Interviewer: The target is an Xaa-Pro aminopeptidase from the FCB group, possibly a single domain of it: MLHYTTNRKTMKGNHLLLSDVGAEYHGYTADVTRTMPVDGKFSKEEKIIYDIVLEAQDKAIEACVPGNPFYITNTIATTVISQRLQELGLIKSPFEIRRYFMHGTSHYLGLDVHDAGTRGEFQPNTVITVEPGIYIKEGSPCDPKWWNIGVRIEDDILITDSLPENLSGCIPRSTNEIEKMMKLEPTLFKDF

The starting design is a 63-residue minibinder: MIILSVYQADGDIKELQKIAFLIAKMLKKYIDGKFSEEEKEELEELLERLKSKGVDVTIELKN

Co-folded model of the target and the binder:
Amino acid sequence: MLHYTTNRKTMKGNHLLLSDVGAEYHGYTADVTRTMPVDGKFSKEEKIIYDIVLEAQDKAIEACVPGNPFYITNTIATTVISQRLQELGLIKSPFEIRRYFMHGTSHYLGLDVHDAGTRGEFQPNTVITVEPGIYIKEGSPCDPKWWNIGVRIEDDILITDSLPENLSGCIPRSTNEIEKMMKLEPTLFKDF
Amino acid sequence: MIILSVYQADGDIKELQKIAFLIAKMLKKYIDGKFSEEEKEELEELLERLKSKGVDVTIELKN
Repeated sequence: MLHYTTNRKTMKGNHLLLSDVGAEYHGYTADVTRTMPVDGKFSKEEKIIYDIVLEAQDKAIEACVPGNPFYITNTIATTVISQRLQELGLIKSPFEIRRYFMHGTSHYLGLDVHDAGTRGEFQPNTVITVEPGIYIKEGSPCDPKWWNIGVRIEDDILITDSLPENLSGCIPRSTNEIEKMMKLEPTLFKDF
Repeated sequence: MIILSVYQADGDIKELQKIAFLIAKMLKKYIDGKFSEEEKEELEELLERLKSKGVDVTIELKN
């Protein structure tokens, strides 16, 4: 159902769109998030924040190998994000990271999530999300140029016997890929 | 921030993401306050066709 709440004010600050795309097959849930600029081009500040989230995601994904603890993705993501936000002056210490990144980085998808949690370590043939984010509300205690930027990038990662496999990695992820996709002419509506 | 949710049982994530990009492009004029009645009808027709194929779309306009 199409549901939108008409804002009586101009939609100022609504430049980014977060798409939460899901499917379910054979008892597994697929979850993918992409953040995109509505007018097709990231601003300078949006690109900076986006690239931090993407770096956090890439590094967290690299750690999704058997034997690593489940919490490692959040440890890596929060480390990357806190360092980069301190360099930008958005936070003064790692303890302030929850001002802008306040949710977990991963959860299991599909069957046997209870068994995966028993050992606390990644097991082959399981799937997790890796979904770091940075969200800066208007009025945050930072330079206003950062206000109203919210980014999440989420992919579904298959734990294999060796390197992790990004099951959603073919979907545009970088700012350049997303801007390129946004420039393509839409398919005629009746093709859907 | 705009929150767009696109879901389909037995769906292909890549195709659903293409649908999300299309809807995002259609929403630009809505945000700019320039959404014509024809464009509104086009979006509603698309959403109705998607629903008939089992694709559930939710759009939340926050702020």

How does it sit?

Designer: Its first strand pairs backbone to backbone with target L16 through G22. Its first helix lays I13, F21 and A24 against a largely hydrophobic surface that includes target V21, M36 and M181, while its second helix reaches target L2 and F192. All structures and binding effects here are a model's predictions, not measurements. The best design so far serves as the template for each set of mutations.

Interviewer: Would I regret ordering D10A with L50A?

Designer: Probably; predicted binding gets worse. Binder A10 keeps the backbone hydrogen bond to target E24, and A50 still touches target F192, but binder K25 loses its bond to the target's M181 backbone. Alanine may cover the aromatic ring less well than leucine, though either mutation could be responsible.

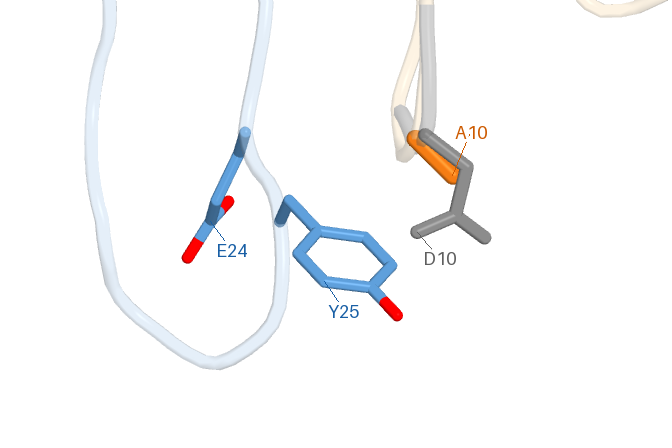
D10A near target E24 and Y25, with the old side chain gray, the new one orange and target residues blue. In every panel, a dashed line is a polar contact in that particular model; a bond that most other predictions lack is treated as absent in the text.

Interviewer: Could L46F with R49I weaken the interaction?

Designer: Unlikely; it should stay similar, and the template stays. In the second helix, F46 rests against target F189 and F192 as leucine does. I49 gives up arginine's packing and hydrogen bond with target F192, so those contacts may be dispensable.

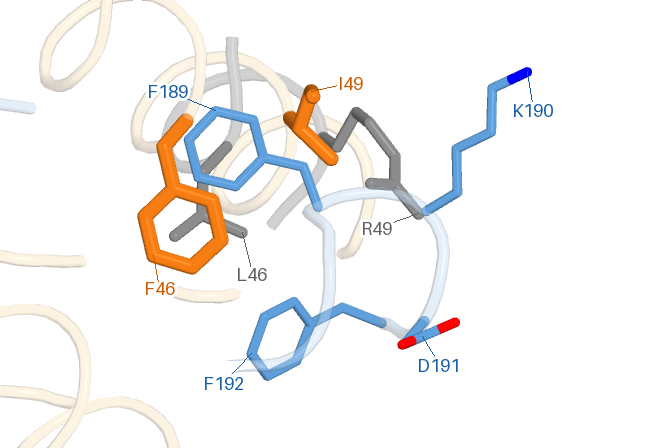
L46F and R49I beside target F189 through F192.

Interviewer: How does V6I with I31V compare with the template?

Designer: It probably outperforms it and becomes the new template. On the binder's first strand, I6 keeps its backbone bonds to target D20 and G22 and adds packing against V21, plausibly through its extra carbon. In the first helix, the smaller V31 holds target V38 and trades M11 for H15. Binder Y30 now meets target M11, and binder K40 meets target Y4. The credit can't be divided between the mutations.

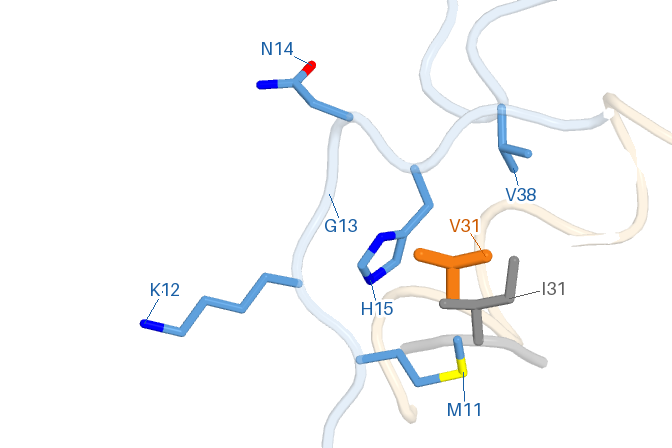
I31V with target M11 through H15 and V38.

Interviewer: Are K18N and K40D a pair I'd regret?

Designer: No, predicted binding improves, and both carry forward into the template. In the second helix, position 40 leaves target Y4 and forms a salt bridge with target R8. An acid complements arginine where lysine would repel it, which is a plausible explanation. Binder L27 also gains target M11. Position 18 has no lasting contact either way, but N18 may still contribute.

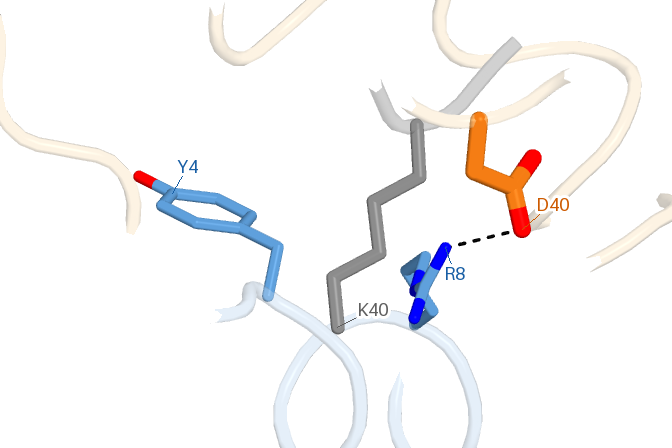
K40D with target Y4 and R8.

Interviewer: Might S5N with L61A loosen the binding?

Designer: It is expected to stay similar, so neither is kept. Position 5 only grazes target D20 as serine or asparagine. On the second strand, A61 retains target T10 and M11 but loses N14. A few contacts slip elsewhere too, apparently at little cost.

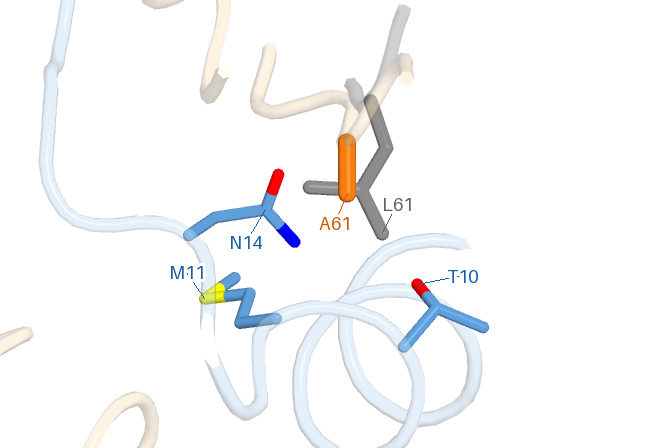
L61A with target T10, M11 and N14.

Interviewer: Weigh L16V with E44G against the template.

Designer: It probably underperforms. Binder V16 still meets target V21, but binder I6 loses its hold on that residue. G44, in the second helix, gains a backbone hydrogen bond to target Y4. Valine and glycine both favor helices less than the residues they replace, which may outweigh the new bond.

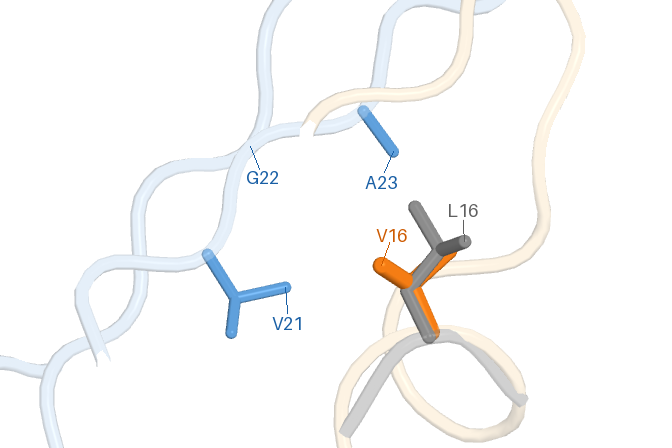
L16V beside target V21, G22 and A23.

Interviewer: Would ordering D10N with F21Y be a mistake?

Designer: Not really; predicted binding is about unchanged, and the template stands. In the binder's loop, N10 loses the backbone bond to target E24. Y21 keeps target M36 and M181, exchanging P172 and I178 for M182. The methionines seem to accept either aromatic ring.

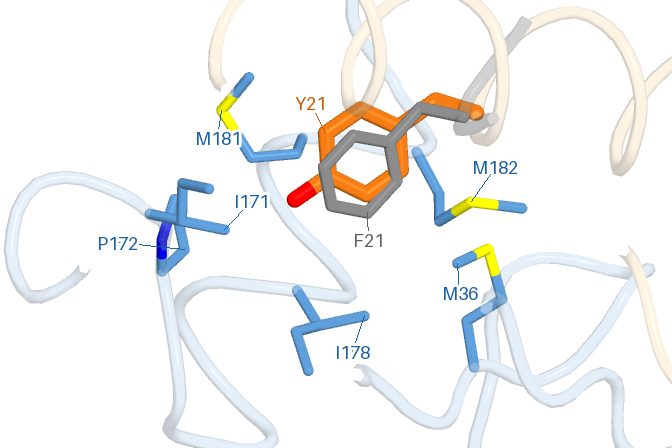
F21Y among target M36, I171, P172, I178, M181 and M182.

Interviewer: Could F21Y weaken things when paired with S5N?

Designer: Unlikely; it should again stay similar, so neither is adopted. N5 still just brushes target D20, and Y21 makes the same exchange. In both tyrosine designs, binder I13 shifts from target G22 and A30 to S168 and I171, suggesting the helix can resettle without a net penalty.

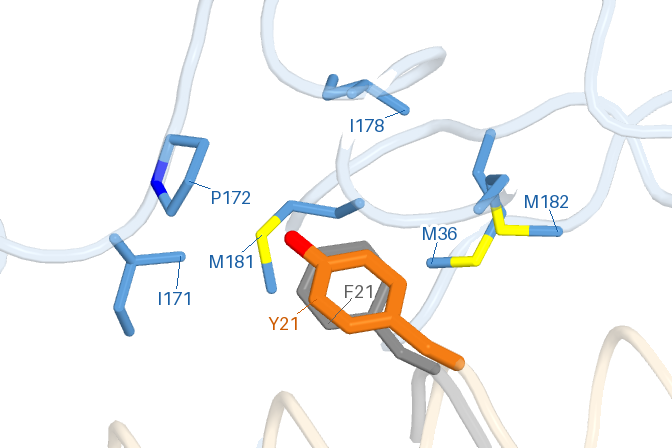
F21Y, from the design with S5N, near target M36, P172, I178, M181 and M182.

Interviewer: Where does A9F with K53L stand against the template?

Designer: It probably matches it without replacing it. At the end of the first strand, F9 leans on target E24, which alanine scarcely reaches, though a charged side chain may offer a ring little. L53 lies against target F192 as lysine does, so the positive charge seems unnecessary.

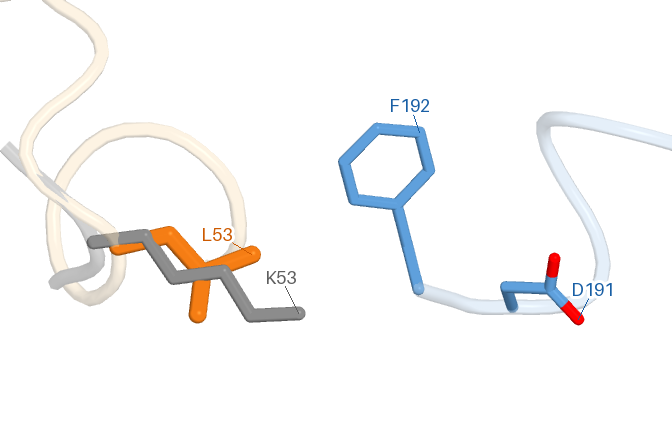
K53L beside target D191 and F192.

Interviewer: Would I be sorry to order M26R with K53Y?

Designer: Probably; predicted binding gets far worse. Y53 loses contact with target F192, as does binder I19, and binder D10 loses its backbone bond to target E24. Position 26, in the first helix, has no stable target contact before or after. Tyrosine may fit poorly where lysine and leucine both fit, or arginine may disturb the binder's own packing.

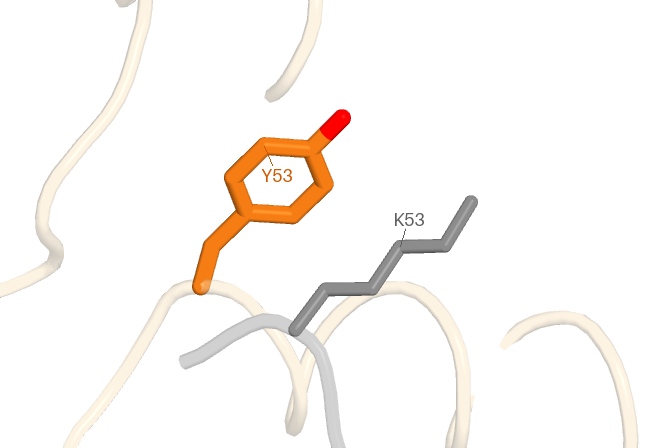
K53Y, with the old binder laid onto the new pose and no target residue close enough to draw.

Interviewer: Is there a risk that D40E with E48L weakens the interaction?

Designer: Yes, it likely does. E40 keeps the salt bridge to target R8, and L48 gains a contact with target L2. Elsewhere, binder I6, L27 and V31 lose target V21, M11 and H15, respectively. The longer acid might shift the fit, but the local contacts don't explain the decline, and E48L could equally be the cause.

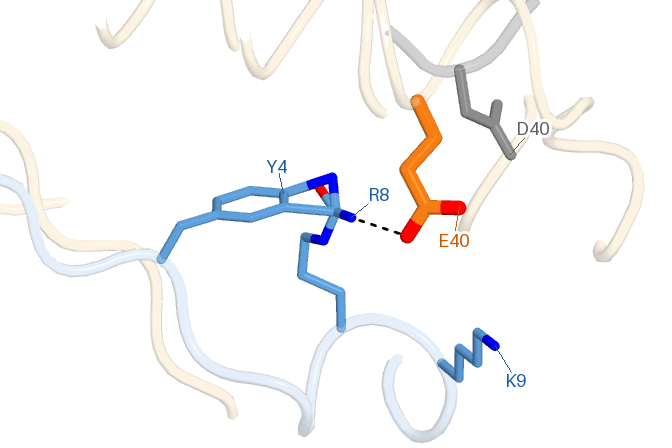
D40E with target Y4, R8 and K9.

Interviewer: Evaluate L16G with E44L.

Designer: It is predicted to fall far below the template. G16 hardly reaches target V21, binder Q17 loses its hydrogen bond to target S19, and L44 only skims target M1. Glycine removes a hydrophobic side chain and tends to loosen a helix. Both designs that shrink L16 fare worse, suggesting that leucine matters, although both also replace E44.

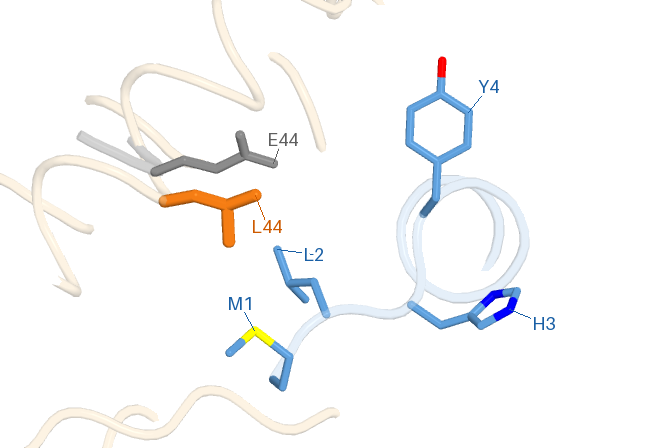
E44L near target M1, L2, H3 and Y4.

Interviewer: Any regrets if I order Y7F with R49A?

Designer: Not really; computed binding is about the same, and the template is retained. On the first strand, F7 keeps target G22 and A23 and adds E24, so the hydroxyl looks optional. Binder R49 already lacks a persistent contact in this template, leaving alanine little to lose.

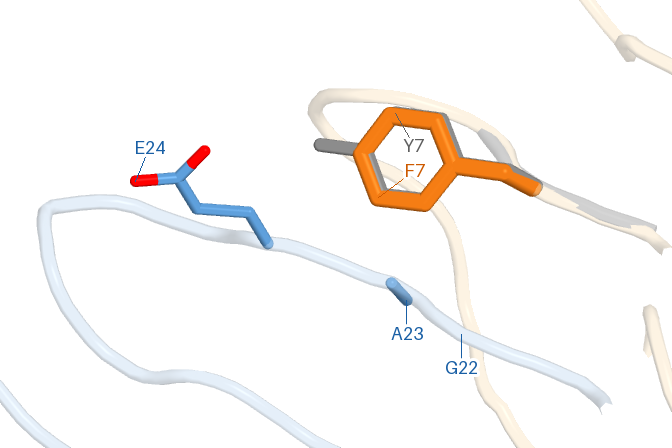
Y7F beside target G22, A23 and E24.

Interviewer: Could Y30W with L43V cost affinity?

Designer: Yes, it likely weakens binding. In the first helix, W30 keeps target R8 and M11 and adds Y4, which V43 also still touches from the second helix. Binder L27, however, loses target M11. A bulkier ring and a shorter, branched side chain may fit this shared patch less well.

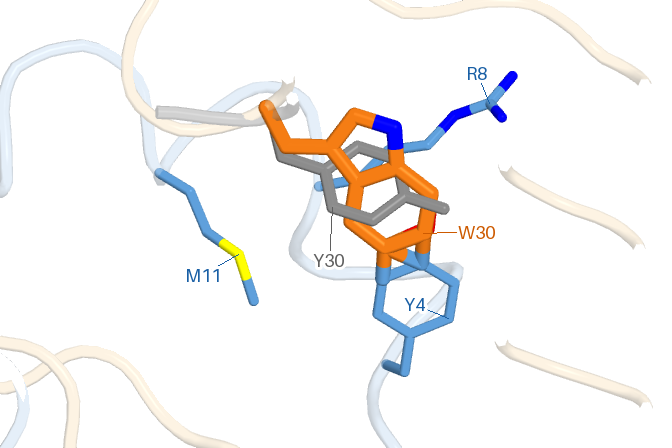
Y30W with target Y4, R8 and M11.

Interviewer: How does K25Y with E37H measure up?

Designer: It probably trails the template. Binder K25 hydrogen-bonds to the backbone of target M181 and L184 and rests on M182, whereas Y25 only packs against P186. Lysine's flexible, positive tip suits backbone carbonyls at a helix end, so its loss is the likelier cause. Position 37 makes no consistent contact in either form.

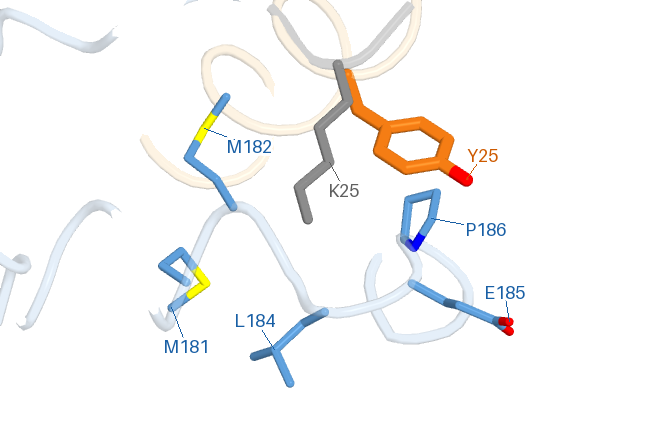
K25Y with target M181, M182, L184, E185 and P186.

Interviewer: Would I regret I2V with M26Y?

Designer: Probably; predicted binding is far worse. V2 gains target M11 but loses the backbone bond to target L16, and binder L4 and I6 lose packing on target S19 and V21, so the strand pairing may be fraying. Y26 gains target F189. Both designs replacing M26 drop sharply, hinting at a role in the binder's fold, but each carries another mutation.

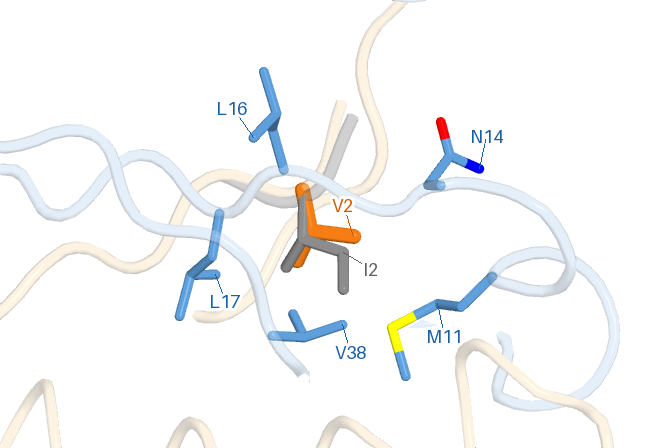
I2V with target M11, N14, L16, L17 and V38.

Interviewer: Which design comes out best overall?

Designer: The one carrying V6I, I31V, K18N and K40D. It is predicted to bind far better than the start, with a confidently modelled interface: MIILSIYQADGDIKELQNIAFLIAKMLKKYVDGKFSEEEDEELEELLERLKSKGVDVTIELKN

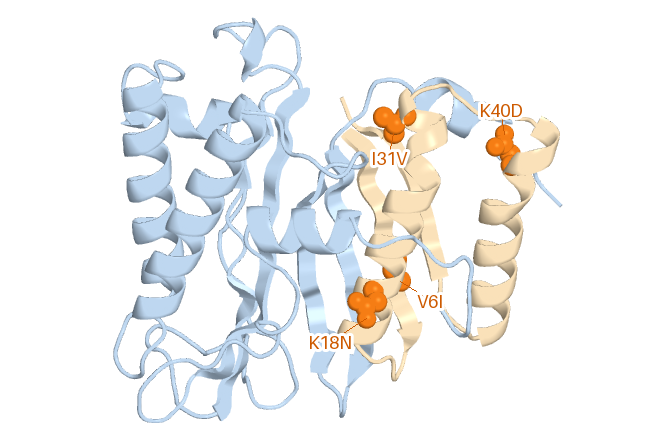
The final complex, with the target pale blue, the binder pale orange and side chains that differ from the start as orange spheres.

Interviewer: What does this target want from a binder?

Designer: The predictions favor a strand paired along target L16 through G22, with hydrophobic side chains at binder positions 2, 4 and 6. Beside it, they favor a helix with I13 and L16 against target V21, an aromatic ring at 21 against the target's methionines, and K25 reaching the backbone of target M181 and L184. The best design also has a compact valine at 31 and an aspartate at 40 facing target R8.

Binder positions 5, 7, 9, 46, 49 and 61 appear to tolerate the substitutions tried. The predictions argue against shrinking I2, L16, L43 or L50, replacing K25 or M26, and putting large aromatics at 53 or tryptophan at 30, though each warning comes from paired mutations. They also suggest that a new contact is seldom worth disturbing the established fit.